The target is a type III secretion system HrpP C-terminal domain-containing protein from Pseudomonas.

Target sequence: MFSQMFADDEQFPGHAAGSGEASRVTVELAMIGALTDQLMPRFSGVSQWPLQVALYVPRLGRIRARVQREHDAWGIELQAEQDTTARWLTGVRQCCQSRMVEILGHPVNLQVIDGTSTC

Starting minibinder sequence: QAEEERRRAEAARLAERAFEALKRLRRRRRERGELSESPASIARDAGFLLDFDIMRDFGILDVNAIRIVVEPN

Every structure and outcome here is computed, and none is measured by experiment.

## Round 1: Leu49

Leu49 to Thr alters a residue in the binder's second helix that rests against the target's Met100, Ile103 and Leu104. Per the model, the change probably impairs recognition severely, so the starting design remains the baseline. No reliable bound arrangement emerges. Threonine is likely too short and polar for this hydrophobic patch.

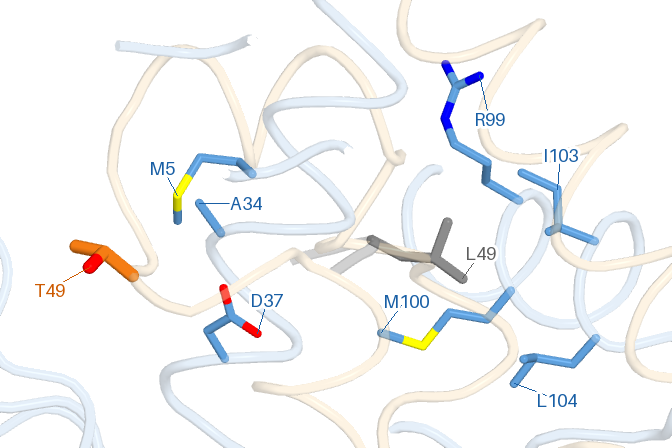
Leu49 to Thr, overlaid on the baseline pose near target Met100, Ile103 and Leu104, with the old side chain gray, the new one orange and target residues blue. These views use one predicted model apiece and draw its polar contacts as dashes; the description keeps to bonds found in a majority of the models.

## Round 2: Arg56

Arg56 to Trp removes a second-helix positive charge lying close to the target's Arg99. The predicted hold is looser, and arginine stays. Tryptophan finds no lasting partner, so relieving the apparent repulsion brings no evident gain. The contacts do not explain the loss.

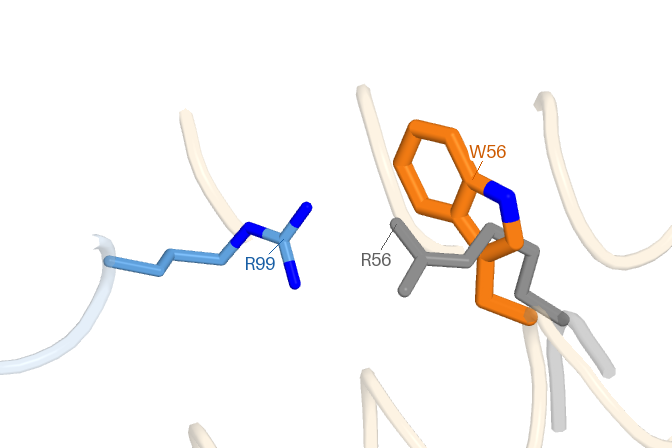
Arg56 to Trp, beside target Arg99.

## Round 3: Val63

Val63 to Pro affects a binder loop residue touching the target's Met31 and Leu35. Placed in the baseline, it shifts predicted binding favorably and is carried forward. Proline keeps both contacts and adds target Ala34. Its ring restricts the backbone, which may steady the loop against this target helix.

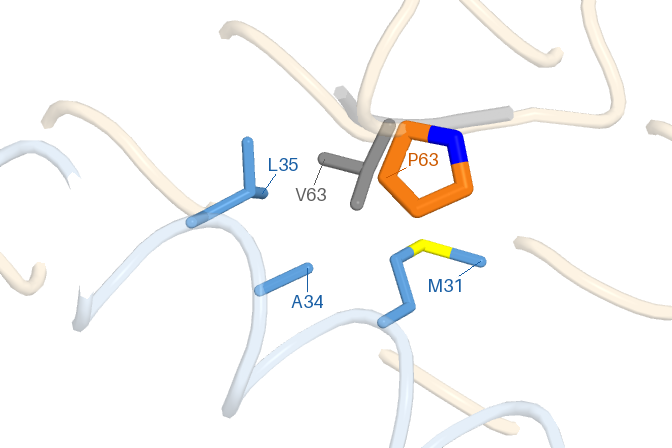
Val63 to Pro, with target Met31, Ala34 and Leu35.

## Round 4: Phe58

Phe58 to Met replaces a second-helix residue that lies against the target's Leu60 and Trp88 and hydrogen-bonds through its backbone to target Arg59. For predicted binding, the change is highly detrimental, and it is dropped. Methionine retains only the Leu60 contact, suggesting that a flexible chain cannot stand in for an aromatic ring beside Trp88.

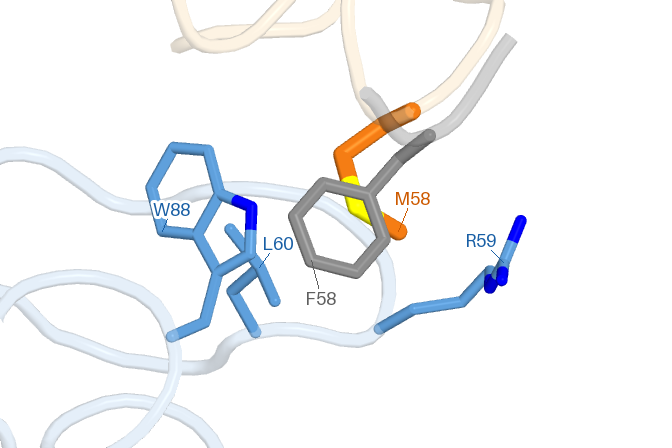
Phe58 to Met, with target Arg59, Leu60 and Trp88.

## Round 5: Arg44, Ile66 and Arg67

This round combines Arg44 to Leu, Ile66 to Glu and Arg67 to Ala. Helical Arg44 grazes target Leu39, loop residue Ile66 contacts target Gln38 and Val57, and strand residue Arg67 pairs backbones with target Tyr56. Per the model, the set probably impairs recognition, and none is kept.

Leu44 reaches target Leu39 and Met40, but Glu66 moves to target Pro58 and Ala67 loses the pairing. A charge at a hydrophobic site may unsettle the adjoining strand, though no change is tested alone.

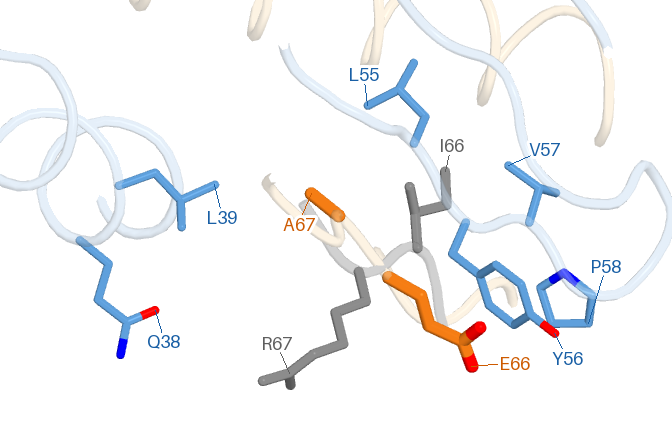
Ile66 to Glu and Arg67 to Ala, near target Gln38, Tyr56, Val57 and Pro58.

## Round 6: Glu71

Glu71 to Asp shortens a residue near the binder's C-terminus that pairs backbones with target Gln52, touches target Ala54 and forms a salt bridge with target Arg64. The modelled hold is much looser, so glutamate remains. The variant cannot be placed with confidence; its charge may fall short of Arg64.

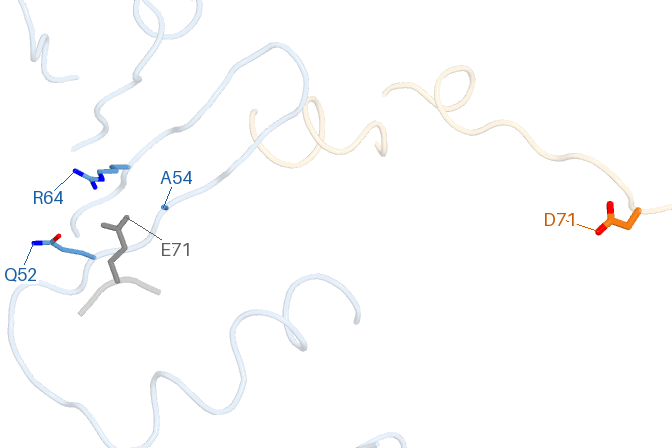
Glu71 to Asp, overlaid on the baseline pose with target Gln52, Ala54 and Arg64.

## Round 7: Arg29

Arg29 to Tyr alters a first-helix residue with no persistent target contact. In the baseline, it shifts predicted binding very unfavorably and is discarded. No dependable complex results. Direct contacts offer no explanation, although an effect on the binder's own fold is possible.

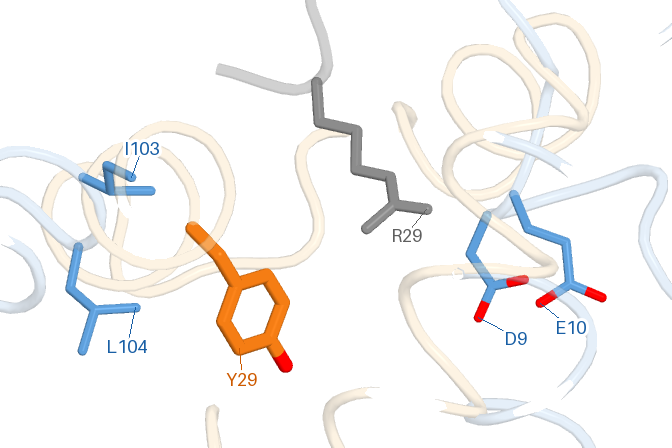
Arg29 to Tyr, overlaid on the baseline pose with target Asp9, Glu10, Ile103 and Leu104.

## Round 8: Glu37, Phe52 and Asp57

Glu37 to Met, Phe52 to Ile and Asp57 to Leu arrive together. Loop residue Glu37 brushes target Trp74; in the second helix, Phe52 covers target Met31 and Ile32, and Asp57 hydrogen-bonds to target Trp88. For computed binding, the trio is strongly detrimental and is set aside.

Met37 still only brushes Trp74, Ile52 loses its partners, and Leu57 trades Trp88 for target Val92. Lost aromatic packing and the missing hydrogen bond may both contribute.

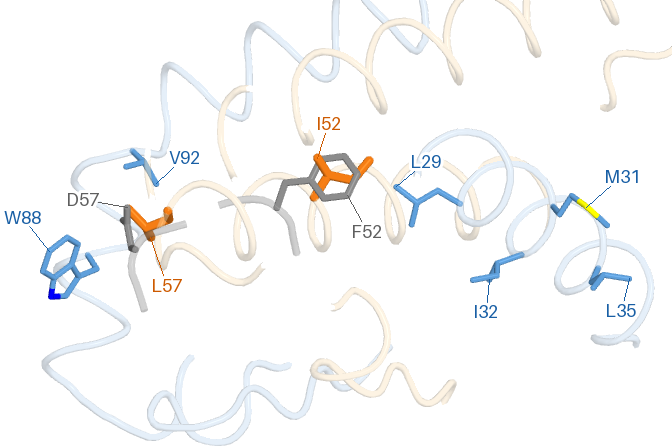
Phe52 to Ile and Asp57 to Leu, with target Met31, Ile32, Trp88 and Val92.

## Round 9: Ile66

Ile66 to Val trims the loop residue that meets target Val57 and hydrogen-bonds through its backbone to target Gln38. Per the model, this probably impairs recognition, and isoleucine stays. Valine preserves both interactions and adds target Leu55, so its contacts leave the decline unexplained.

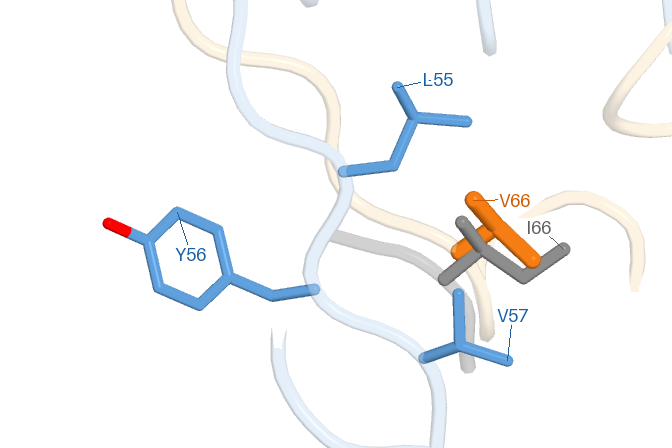
Ile66 to Val, beside target Leu55, Tyr56 and Val57.

## Round 10: Ile54

Ile54 to Arg replaces a second-helix residue seated against the target's Val57 and Trp88. The predicted hold is far looser, and the baseline stands. Arginine lies against target Pro58 and Leu60 instead, and the binder shifts position. The original hydrophobic site probably cannot accommodate a long, charged chain.

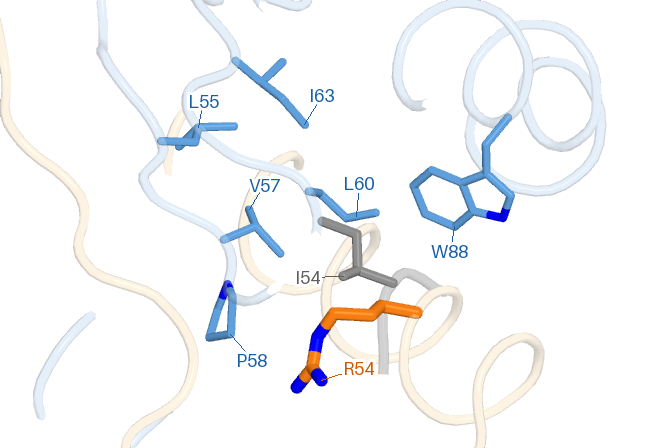
Ile54 to Arg, with target Val57, Pro58, Leu60 and Trp88.

## Round 11: Ala46

Ala46 to Ser adds a hydroxyl where the second helix touches target Met100. Introduced into the baseline, it shifts modelled binding very unfavorably and is not retained. The bound arrangement becomes uncertain, perhaps because burying a hydroxyl without a partner is costly, or because serine favors helices less than alanine.

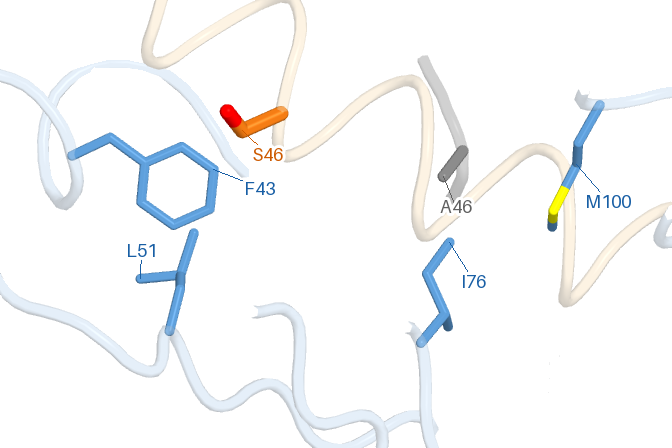
Ala46 to Ser, overlaid on the baseline pose with target Phe43, Leu51, Ile76 and Met100.

## Round 12: Glu37, Phe48 and Ile54

The changes are Glu37 to Lys, Phe48 to Met and Ile54 to Thr. Glu37 skims target Trp74, second-helix Phe48 meets target Ile32, Leu35 and Thr36, and Ile54 meets target Val57 and Trp88. For predicted binding, the combination is severely detrimental and is dropped. It yields no trustworthy placement. Polarity at binder position 54 would fit round 10 as a cause, but the effects cannot be separated.

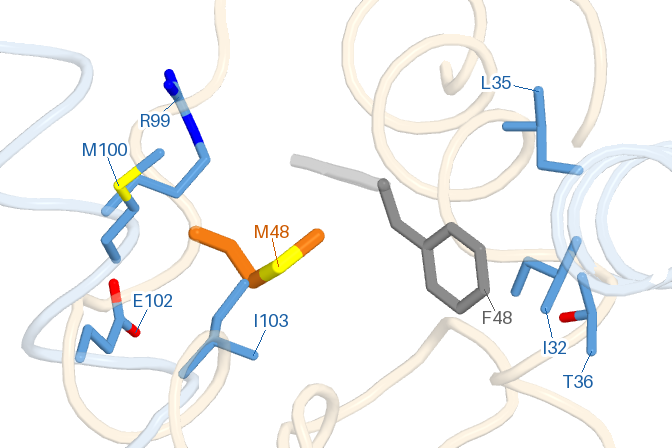
Phe48 to Met, overlaid on the baseline pose near target Ile32, Leu35 and Thr36.

## Round 13: Arg30

Arg30 to Phe alters a first-helix residue lacking a stable target partner. Per the model, it probably impairs recognition greatly, so arginine is kept. No convincing complex appears, and the contacts give no reason. As at binder position 29, an aromatic ring may suit the helix less than a charged chain.

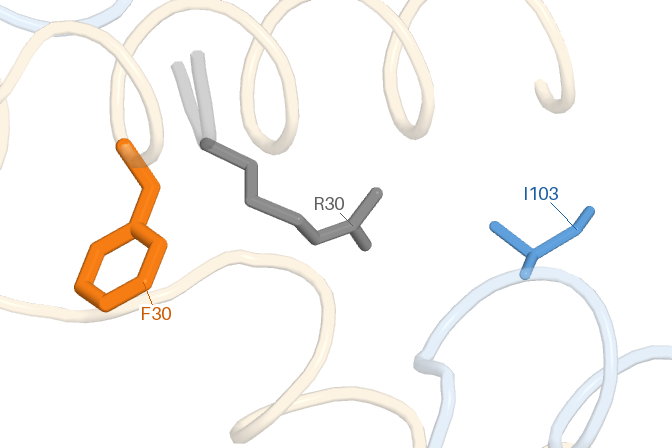
Arg30 to Phe, overlaid on the baseline pose with target Ile103.

## Round 14: Leu25

Leu25 to Phe enlarges a first-helix residue in light contact with the target's Leu29 and Ile32. The expected hold is looser, and leucine remains. Phenylalanine makes no consistent contact, and binder Phe52 loses target Ile32, so the extra bulk may disturb nearby packing.

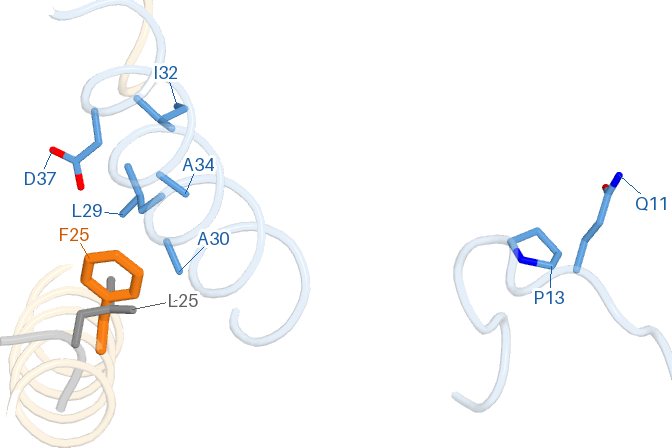
Leu25 to Phe, near target Leu29 and Ile32.

## Round 15: Gly47

Gly47 to Ile adds a side chain at a second-helix position with no regular target contact. Placed in the baseline, it shifts predicted binding favorably and joins Pro63. Isoleucine reaches Val53 on a target strand. It probably fills a hydrophobic gap, and replacing glycine may also stabilize the helix.

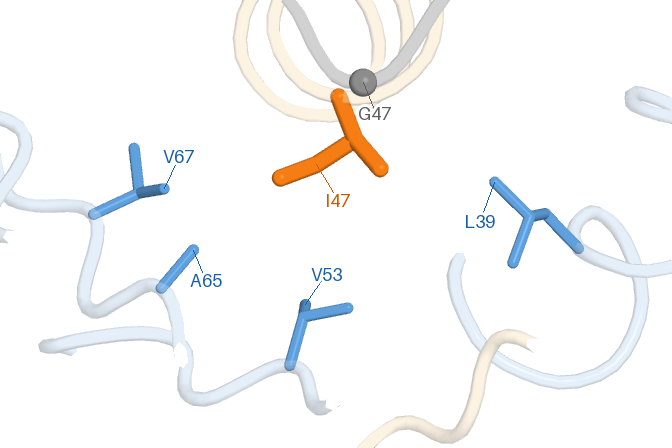
Gly47 to Ile, with target Leu39, Val53, Ala65 and Val67.

## Round 16: Arg44, Phe48 and Asp53

Arg44 to Lys, Phe48 to Ile and Asp53 to Arg all lie in the second helix. Arg44 now touches target Phe43, Phe48 covers target Leu35, Thr36 and Leu39, and Asp53 meets target Cys96 and forms a salt bridge with target Arg99. For predicted binding, the set is beneficial, and all three enter the baseline.

Lys44 hydrogen-bonds to target Thr36 and lies along target Leu39, Met40 and Phe43, while Ile48 keeps only Leu35. Arg53 adds target Trp88 but brings a like charge near Arg99, which now pairs with binder Glu16. The new packing may outweigh that repulsion, although no single change can be credited.

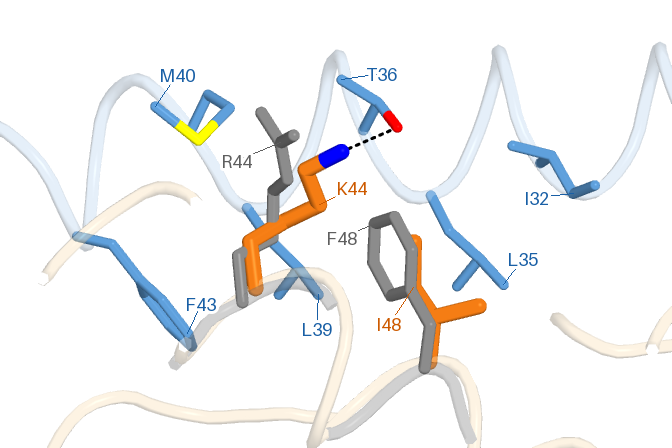
Arg44 to Lys and Phe48 to Ile, with target Leu35, Thr36, Leu39, Met40 and Phe43.

## Round 17: Ala43, Arg53 and Glu71

This round joins Ala43 to Met, Arg53 to Phe and Glu71 to Val. Second-helix Ala43 sits against target Phe43, Trp49 and Val67, Arg53 against target Trp88 and Cys96, and Glu71 against target Gln52, Ala54 and Arg64. The computed hold is much looser, and the baseline is unchanged.

All three replacements pack against the target, but Val71 forfeits the Arg64 salt bridge and binder Lys44 loses target Thr36. The lost bridge would agree with round 6, and Met43 may crowd its site.

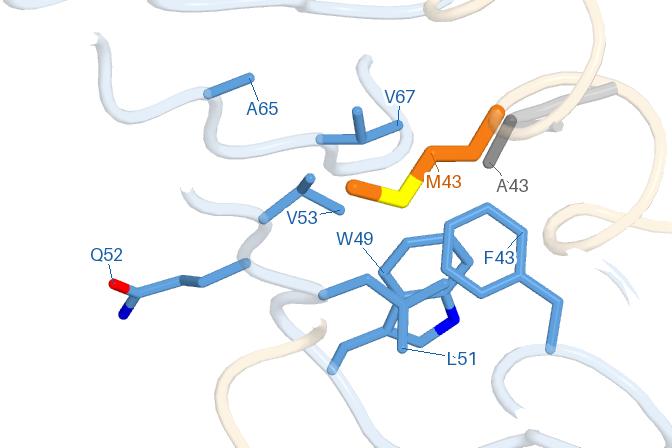
Ala43 to Met, among target Phe43, Trp49, Leu51, Val53 and Val67.

## Round 18: Leu14, Leu22 and Arg26

Leu14 to Gly, Leu22 to Phe and Arg26 to Met alter the first helix. Leu14 touches target Met31, Leu22 spans target Ile32 and Ile103, and Arg26 hydrogen-bonds to the backbone of target Ile103 and Leu104. Per the model, the set probably impairs recognition, and it is not adopted.

Gly14 scarcely reaches Met31, Phe22 keeps only Ile32, and Met26 touches Ile103 without the hydrogen bonds. Any of these losses could contribute.

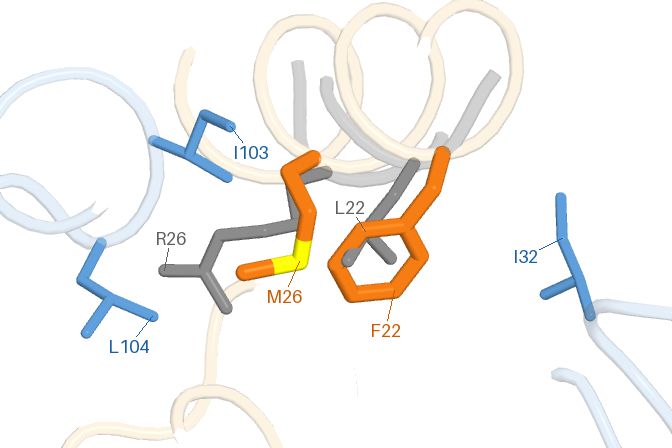
Arg26 to Met and Leu22 to Phe, with target Ile32, Ile103 and Leu104.

## What the predictions favor

The best design comes from round 16 and carries Val63 to Pro, Gly47 to Ile, Arg44 to Lys, Phe48 to Ile and Asp53 to Arg. Its predicted binding is far better than the starting design's, with a confidently modelled interface.

Final sequence: QAEEERRRAEAARLAERAFEALKRLRRRRRERGELSESPASIAKDAIILLDFRIMRDFGILDPNAIRIVVEPN

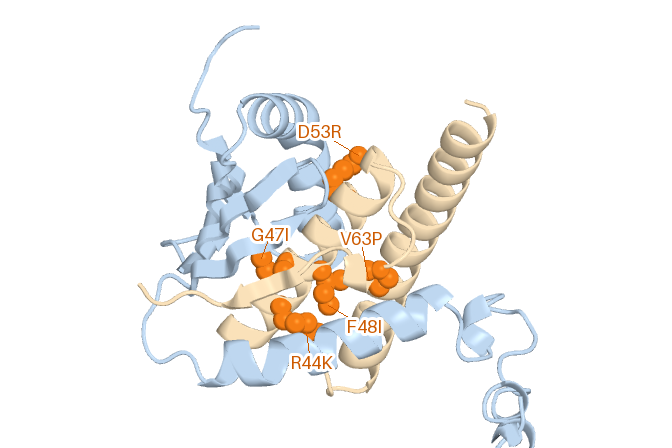
The final complex, with the target pale blue, the binder pale orange and side chains that differ from the start as orange spheres.

The predictions favor a hydrophobic face on the binder's second helix: aliphatic Ile47, Leu49 and Ile54, small Ala46, and aromatic Phe58 beside target Trp88. Beyond the helix, they favor proline at 63, isoleucine at 66, a strand paired with the target's backbone, and Glu71 within reach of target Arg64. Support for binder Lys44, Ile48 and Arg53, and for keeping Arg26, Ala43, Phe52 and Asp57, comes only from combined changes.

The changes to avoid in the binder are polar residues at 46, 49 and 54, shorter chains at 66 and 71, and aromatic replacements at 25, 29, 30 and 56, even though these last positions have little direct contact with the target.